A binding site made partly of helices and partly of loops poses a mixed chemical problem. Greasy side chains gain from burial, while charges and exposed backbone groups must be repaid for any water they lose. Our site belonged to an effector-associated domain-containing protein from an unclassified Streptomyces, and our binder was a nanobody.

The target sequence: MDDRDDDPSLRRGRGRPDHEWQRVVVQALTASPVLADRSARAMLVELVGDVLGRPVHLREQATVPLQFLELVRFCVREDGGLPALAHAVRTVAGDGLTADTVGEQVRKFLEAVAPGRAGER

The starting nanobody: QVQLQESGGGLVQAGGSLRLSCAASGTISSTVYMGWYRQAPGKQREWVAGIFKAGVTIYADFVKGRFTISRDNAKNTVFLQMNSLKPEDTAVYYCNREQRVNGMYHDPWGKGTQVTVSS

In silico complex, binder last:
Amino acid sequence: MDDRDDDPSLRRGRGRPDHEWQRVVVQALTASPVLADRSARAMLVELVGDVLGRPVHLREQATVPLQFLELVRFCVREDGGLPALAHAVRTVAGDGLTADTVGEQVRKFLEAVAPGRAGER
Amino acid sequence: QVQLQESGGGLVQAGGSLRLSCAASGTISSTVYMGWYRQAPGKQREWVAGIFKAGVTIYADFVKGRFTISRDNAKNTVFLQMNSLKPEDTAVYYCNREQRVNGMYHDPWGKGTQVTVSS
């Protein structure tokens, strides 16, 4: 008999962001006019690494959406990666729909994994 | 294992200031990211501010300009300076790291520190 609780939403953390979350973020990045530029995408990756305090090395991908997916998956795996992604997107792409969408998705995920259900005993 | 303890809350009149502290039981010099969150009665917990090891700070839109997050690695402490407080800022405030354990985002939380802003 294991003694783990069967209510994972209350006591256990959640896993990584799901496929729909990742799809929405990749779509927002792909739609950015600024991030259509390869140099801007390189600056995005560099800034993520700068705020994390380590270089980011991504496998080169055949398409821009796949390259964004590599970055998103990296940020999902890394401590601090999701807030770093949100910050970097706003810095490089500027205020606008892309930064707002990415920021909202990251914020919602971070709020969901934090134990903040004071009304749920 | 690093444990975090919030302090510095209290009762303050609107327009006043408070400085919250998030003290760690061990070094935070290697901690990539620290966040402040708050939860008001009847509401879900919401993110307030964050600070990276590199010194970069980020803020939720509703608190930007009034709050300042900072960290002091020598003291193993992260601070939230809250100015121009409004009744809407009344909540229990928590700090936490984005710490992954076996791929899960479920770190223990402290008891938080109550901030009450009277109208």

Every structure and outcome here came from computer prediction, and none from an assay. Numbering runs sequentially along each chain, without antibody conventions. Each round mutated the parent, the best nanobody so far.

## Round 1

We began with F52Y in CDR2, plus Y105G and D107R in CDR3. F52 had rested on target V51, P83 and A84. Y105 had touched target R16, F109 and V113 and hydrogen-bonded to the R14 and V76 backbones, while D107 had only grazed target P115.

In terms of binding, the trio presumably made the nanobody inferior to the parent, which stayed. In a shifted pose, Y52 hydrogen-bonded to the target's G80 and A84 backbone and R107 paired with target D79, but G105 held nothing. The new polar contacts apparently could not repay the loss of that ring.

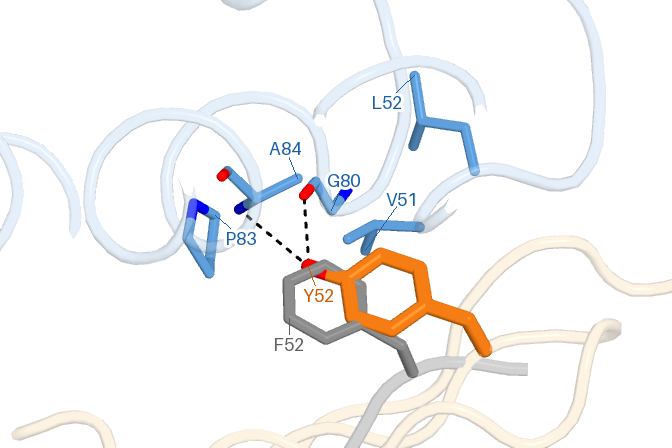
F52Y beside target V51, L52, G80, P83 and A84, with the old side chain gray, the new one orange and the target's residues blue. Dashes in these pictures mark polar contacts in a single prediction; the description keeps to bonds found in a majority of the models.

## Round 2

F52W and Y105W enlarged the rings lying against target P83 and F109, respectively.

In silico, the pair sharply lowered affinity and was dropped. No reliable pose emerged. Tryptophan may have been too bulky at either position, but we could not tell which.

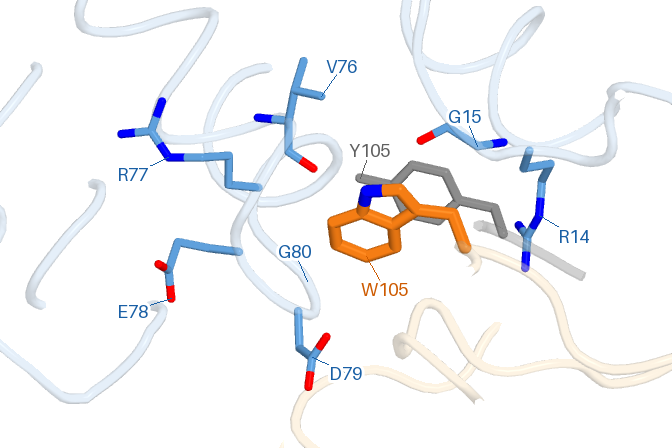
Y105W with target R14, G15 and V76 through G80.

## Round 3

Next came V56I, E98L and Y105E. V56, in CDR2, had touched target V51 and H87. E98, in CDR3, had lain against target G80, P83 and L110, hydrogen-bonding to the G80 backbone, and Y105 had leaned on target F109 and V113.

The predicted verdict was a looser binder, so the parent stood. The pose moved, I56 kept the valine's partners and L98 touched target L110, but E105 found no lasting contact. Replacing a ring with a charge beside hydrophobic residues was a plausible cost.

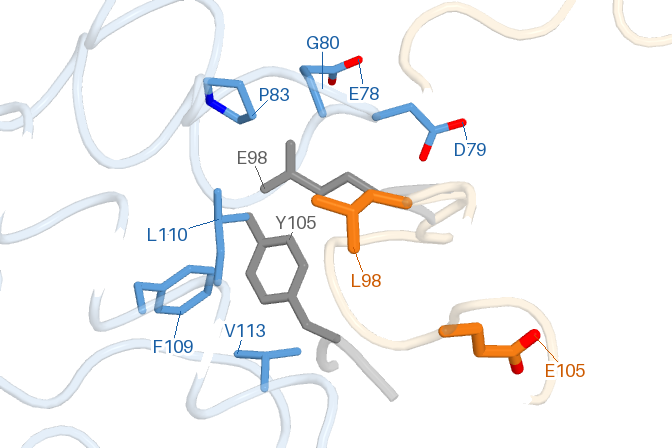
E98L and Y105E near target G80, P83, F109, L110 and V113.

## Round 4

E98L returned with A54T in CDR2. A54 had touched target V51, and E98 had placed its carboxylate near target P83 and L110.

For binding, this pair presumably made the nanobody far superior, and it became the parent. T54 kept the contact with target V51 and added a hydrogen bond to its backbone, while L98 settled against target L110 and V113. Leucine probably suited that greasy patch better than a charge that was costly to bury, though neither mutation was tested alone.

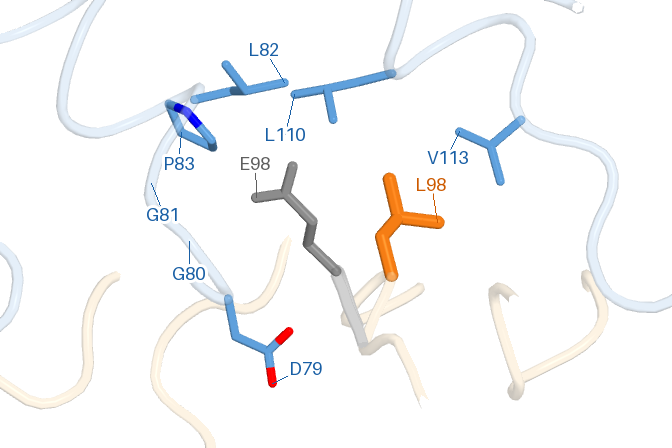
E98L among target G80, L82, P83, L110 and V113.

## Round 5

Q99R, M104L and H106L all fell in CDR3. In the new parent, Q99 had merely brushed target D79, M104 target G13 and G116, and H106 target P115.

In silico, affinity was essentially unaltered, and we kept the parent. R99 still only skimmed target D79, L104 grazed target R11 and L106 had no stable partner. These side chains seemed too peripheral to matter much.

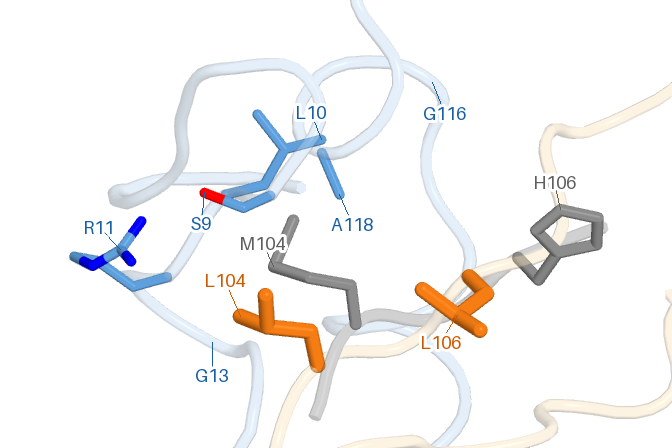
M104L and H106L near target L10, R11, G13 and G116.

## Round 6

F52N came with R100L and G103L in CDR3. F52 had covered target V51, L52, G80, P83 and A84. R100 had touched target R77 and hydrogen-bonded with G15, V76 and D79, while G103 had skimmed target R14 and G15.

The variant came out as likely a much looser binder, and was discarded. Without a dependable pose, we could only suspect the loss of the ring's packing or of polar and flexible residues in the loop.

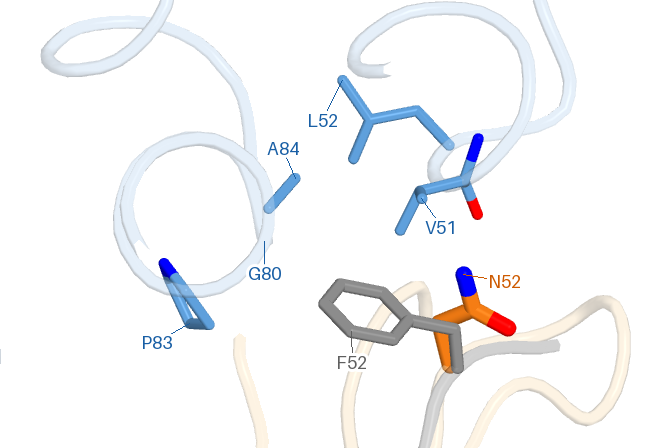
F52N laid onto the parent's pose, with target V51, L52, G80, P83 and A84.

## Round 7

We then tried I58Q in CDR2 with M104W. I58 had rested on target H87, and M104 had been at the fringe.

As a binder, the result was presumably inferior, leaving the parent in place. Q58 hydrogen-bonded to the target's P83 backbone, and W104 packed extensively, reaching target V76, L82, F109 and L110. But the pose shifted, and framework residues Y37 and W47 lost target L110 and R107, respectively. The tryptophan may have won its place at the expense of existing packing.

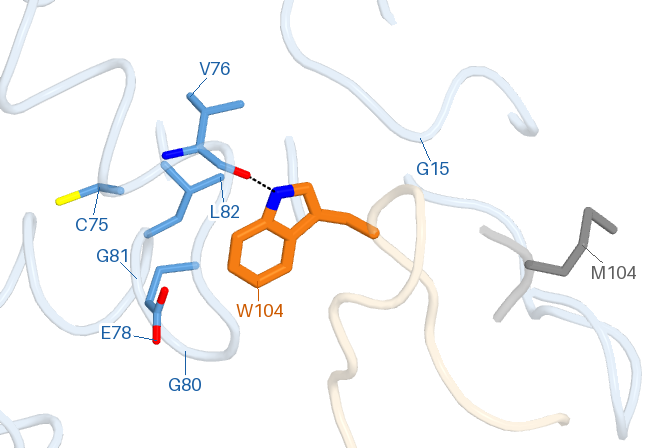
M104W with target G15, C75, V76, G80 and L82, the old binder laid onto the new pose.

## Round 8

I58L and M104I revisited the residue on target H87 and the one grazing target G13 and G116.

The calculation suggested no real change in affinity, so neither was kept. L58 held target H87 and also reached P83, while I104 only brushed target R14. Exchanging similar hydrophobic side chains apparently preserved what mattered.

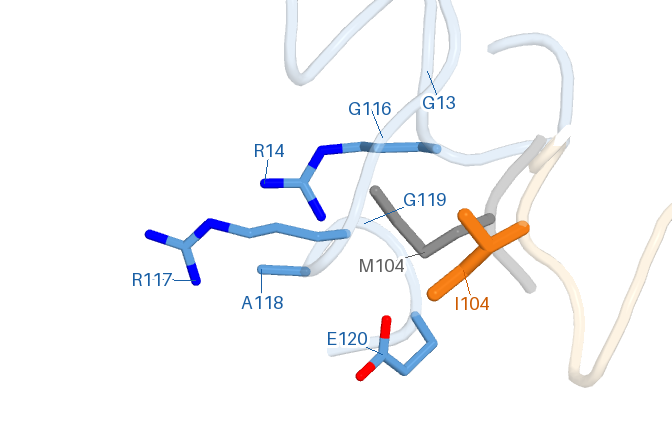
M104I near target G13, R14 and G116 through E120.

## Round 9

F52Y was now paired with D107F. F52 had sat on the target patch around V51 and P83, and D107 had scarcely reached target P115.

The prediction was a far looser binder, and the parent remained. No trustworthy pose was found. The added hydroxyl may have fitted poorly, or D107 may have supported CDR3 in ways its target contacts did not reveal.

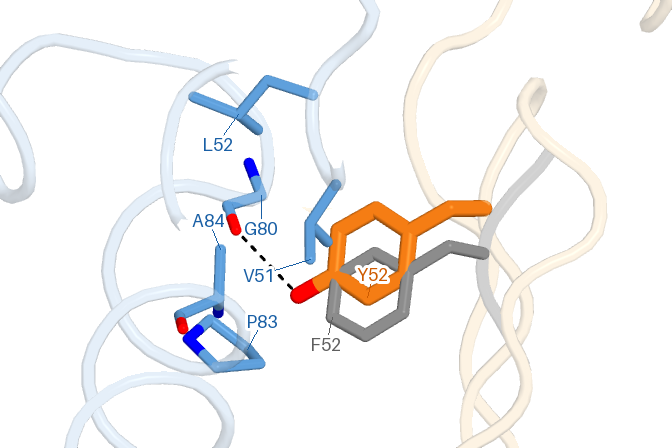
F52Y against target V51, L52, G80, P83 and A84.

## Round 10

R100P, G103S and Y105I reworked CDR3. R100 had bonded to the target backbone at G15, V76 and D79, and G103 had grazed target R14 and G15. Y105 had lain on target G15, F109 and V113, with a backbone bond to G116.

In binding terms, this set was presumably inferior, and we left it behind. The pose shifted and S103 bonded to the target's V76 backbone, but P100 and I105 hardly touched anything. Proline lacks a backbone NH to donate, and isoleucine probably could not replace the ring's broad face.

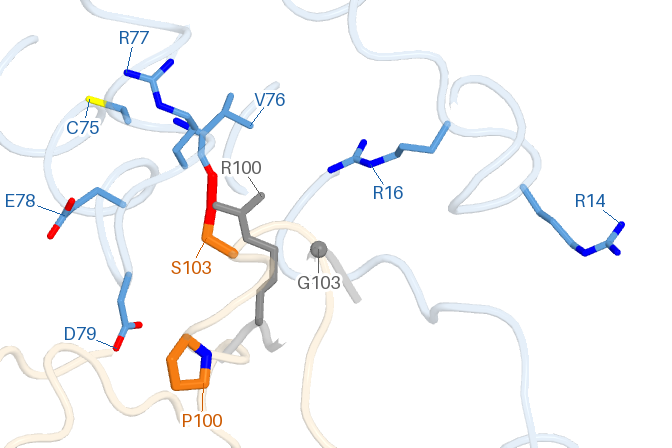
R100P and G103S near target R14, R16, V76, R77 and D79.

## Round 11

Here we combined I58L, L98A and Y105F. I58 had touched target H87, L98 target L110 and V113, and Y105 target G15, F109 and V113.

In silico, affinity fell, and the parent was retained. In an altered pose, L58 touched target P83 and H87 and F105 kept target F109 and V113, but A98 barely reached L110. Since I58L had seemed harmless in round 8, suspicion fell on the shortened side chain at 98 or the missing hydroxyl at 105.

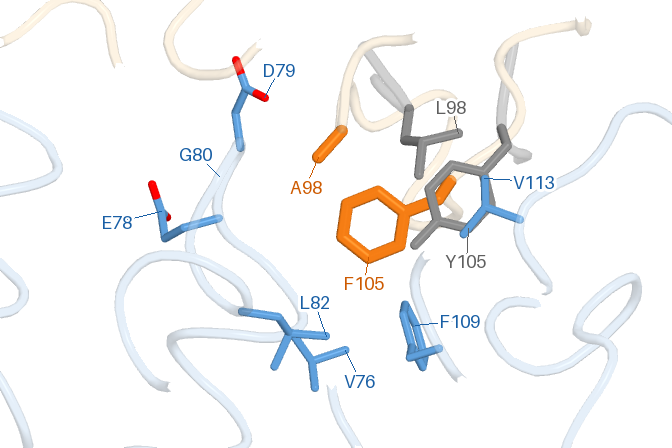
Y105F and L98A near target V76, G80, L82, F109 and V113.

## Round 12

I58A and L98A trimmed the side chains resting on target H87 and on target L110 and V113.

The modelled outcome was a far looser binder, also rejected. The pose moved, A58 lost steady contact, and A98 traded its partners for target P83 and a backbone bond with G80. A methyl group was probably too small to maintain the packing at one or both positions.

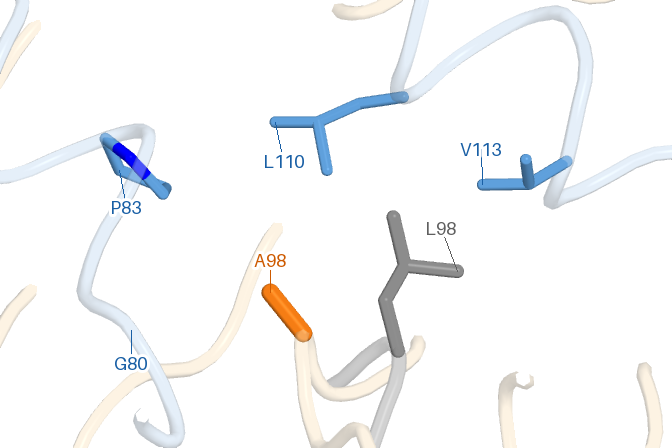
L98A with target G80, P83, L110 and V113.

## Round 13

V32I in CDR1 was joined by D107N. V32 had touched target D79, and D107 had been marginal, near target P115.

For binding, the pair was presumably far inferior, so the parent carried on. There was no credible pose, and the old contacts did not explain so large a response to such modest changes.

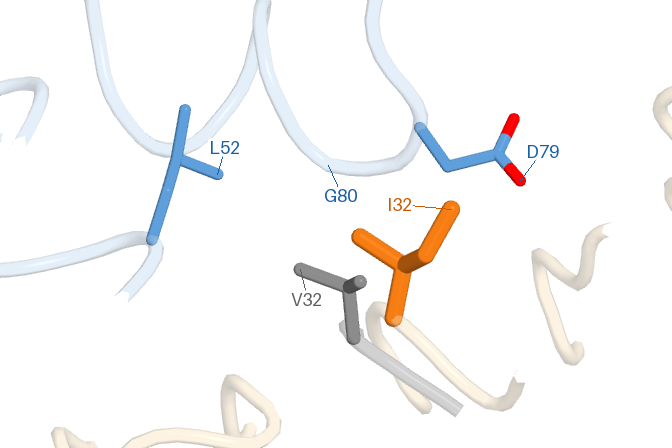
V32I laid onto the parent's pose, beside target L52, D79 and G80.

## Round 14

F52Y, V56G and Y105S came next. F52 and V56 had shared target V51, with V56 also on H87, while Y105 had covered target F109 and V113.

Computed affinity dropped steeply, and the mutations were abandoned. No pose could be trusted, but stripping packing from both CDR2 and CDR3 was a reasonable explanation.

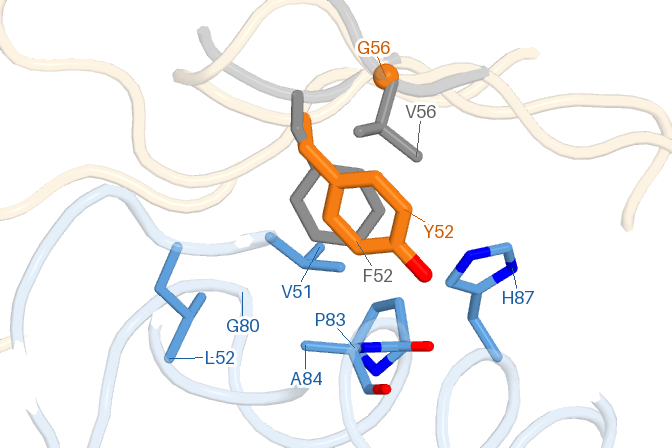
F52Y and V56G laid onto the parent's pose, with target V51, P83, A84 and H87.

## Round 15

We turned to V32K, I58V and R100S. V32 had touched target D79 and I58 target H87, while R100 had lain on target R77 and bonded to nearby backbone.

This variant emerged as likely a tighter binder, and became the parent. K32 formed a salt bridge with target E78, and V58 kept target H87. S100 hydrogen-bonded to the target backbone at V76 and R77 and retained the bond to D79. The pose shifted, bringing the nanobody's Y37 and R97 into hydrogen bonds with target R14. Moving a positive charge away from an arginine and toward acidic residues may have helped, though the credit could not be divided.

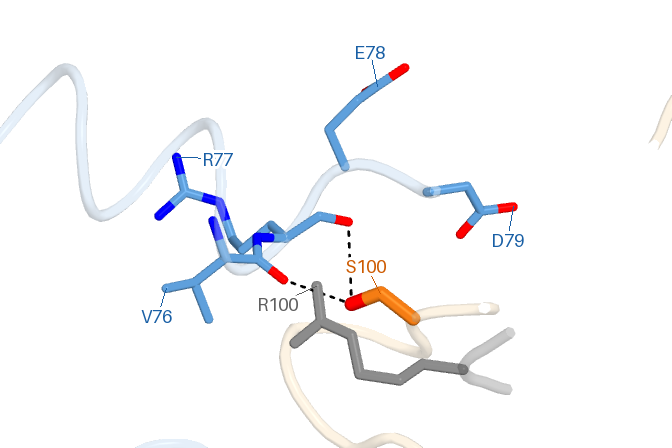
R100S with target V76, R77, E78 and D79, the old binder laid onto the new pose.

## Round 16

N96T and G103R both changed CDR3. N96 had brushed target R14, and G103 had lain lightly near target R16, V76 and R77.

In terms of binding, the pair presumably left the nanobody far inferior, and the parent held. Neither new residue made lasting contact, and in the shifted pose the nanobody's Y37 lost target R14 and L110. A bulky cation may have been unwelcome among the target's arginines, or the loop may have needed glycine's flexibility.

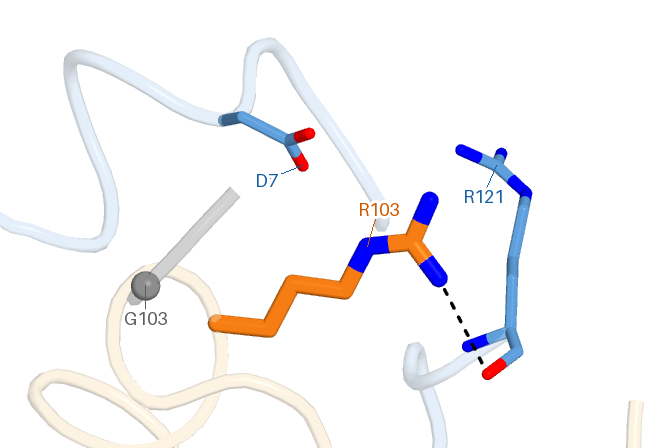
G103R with target D7 and R121, the old binder laid onto the new pose.

## What the target asked for

The best design came from round 15 and carried V32K, A54T, I58V, E98L and R100S. It was predicted to bind far better than the start, with a confidently modelled interface.

Its sequence: QVQLQESGGGLVQAGGSLRLSCAASGTISSTKYMGWYRQAPGKQREWVAGIFKTGVTVYADFVKGRFTISRDNAKNTVFLQMNSLKPEDTAVYYCNRLQSVNGMYHDPWGKGTQVTVSS

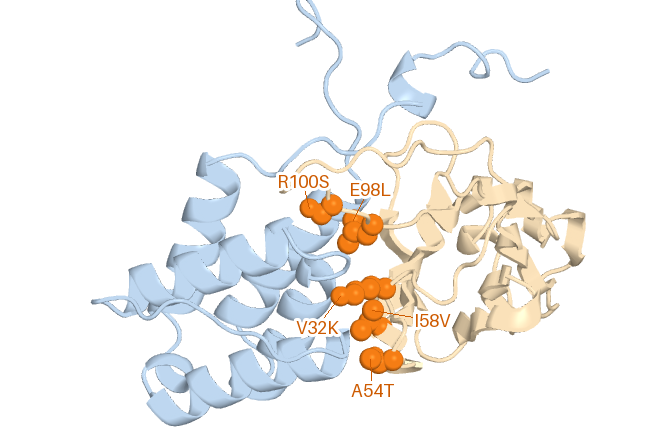
The final complex, with the target pale blue, the binder pale orange and side chains differing from the start as orange spheres.

The predictions favored hydrophobic packing at the center: F52 on target V51, P83 and A84, leucine at 98 against target P83 and L110, Y105 on target F109, and a medium aliphatic residue at 58 on target H87. Framework Y37 and W47 added packing on target L110. Around these, they favored small hydroxyl residues at 54 and 100, bonding to the target backbone at V51 and at V76 and R77, and lysine at 32 facing target E78.

They argued against alanine at 58 or 98 and tryptophan at 104, although aliphatic swaps at 104 were tolerated. Every variant that replaced F52, G103, Y105 or D107 was predicted to bind worse. Those mutations always came with others, so no single one was convicted, but the predictions favored leaving all four residues alone.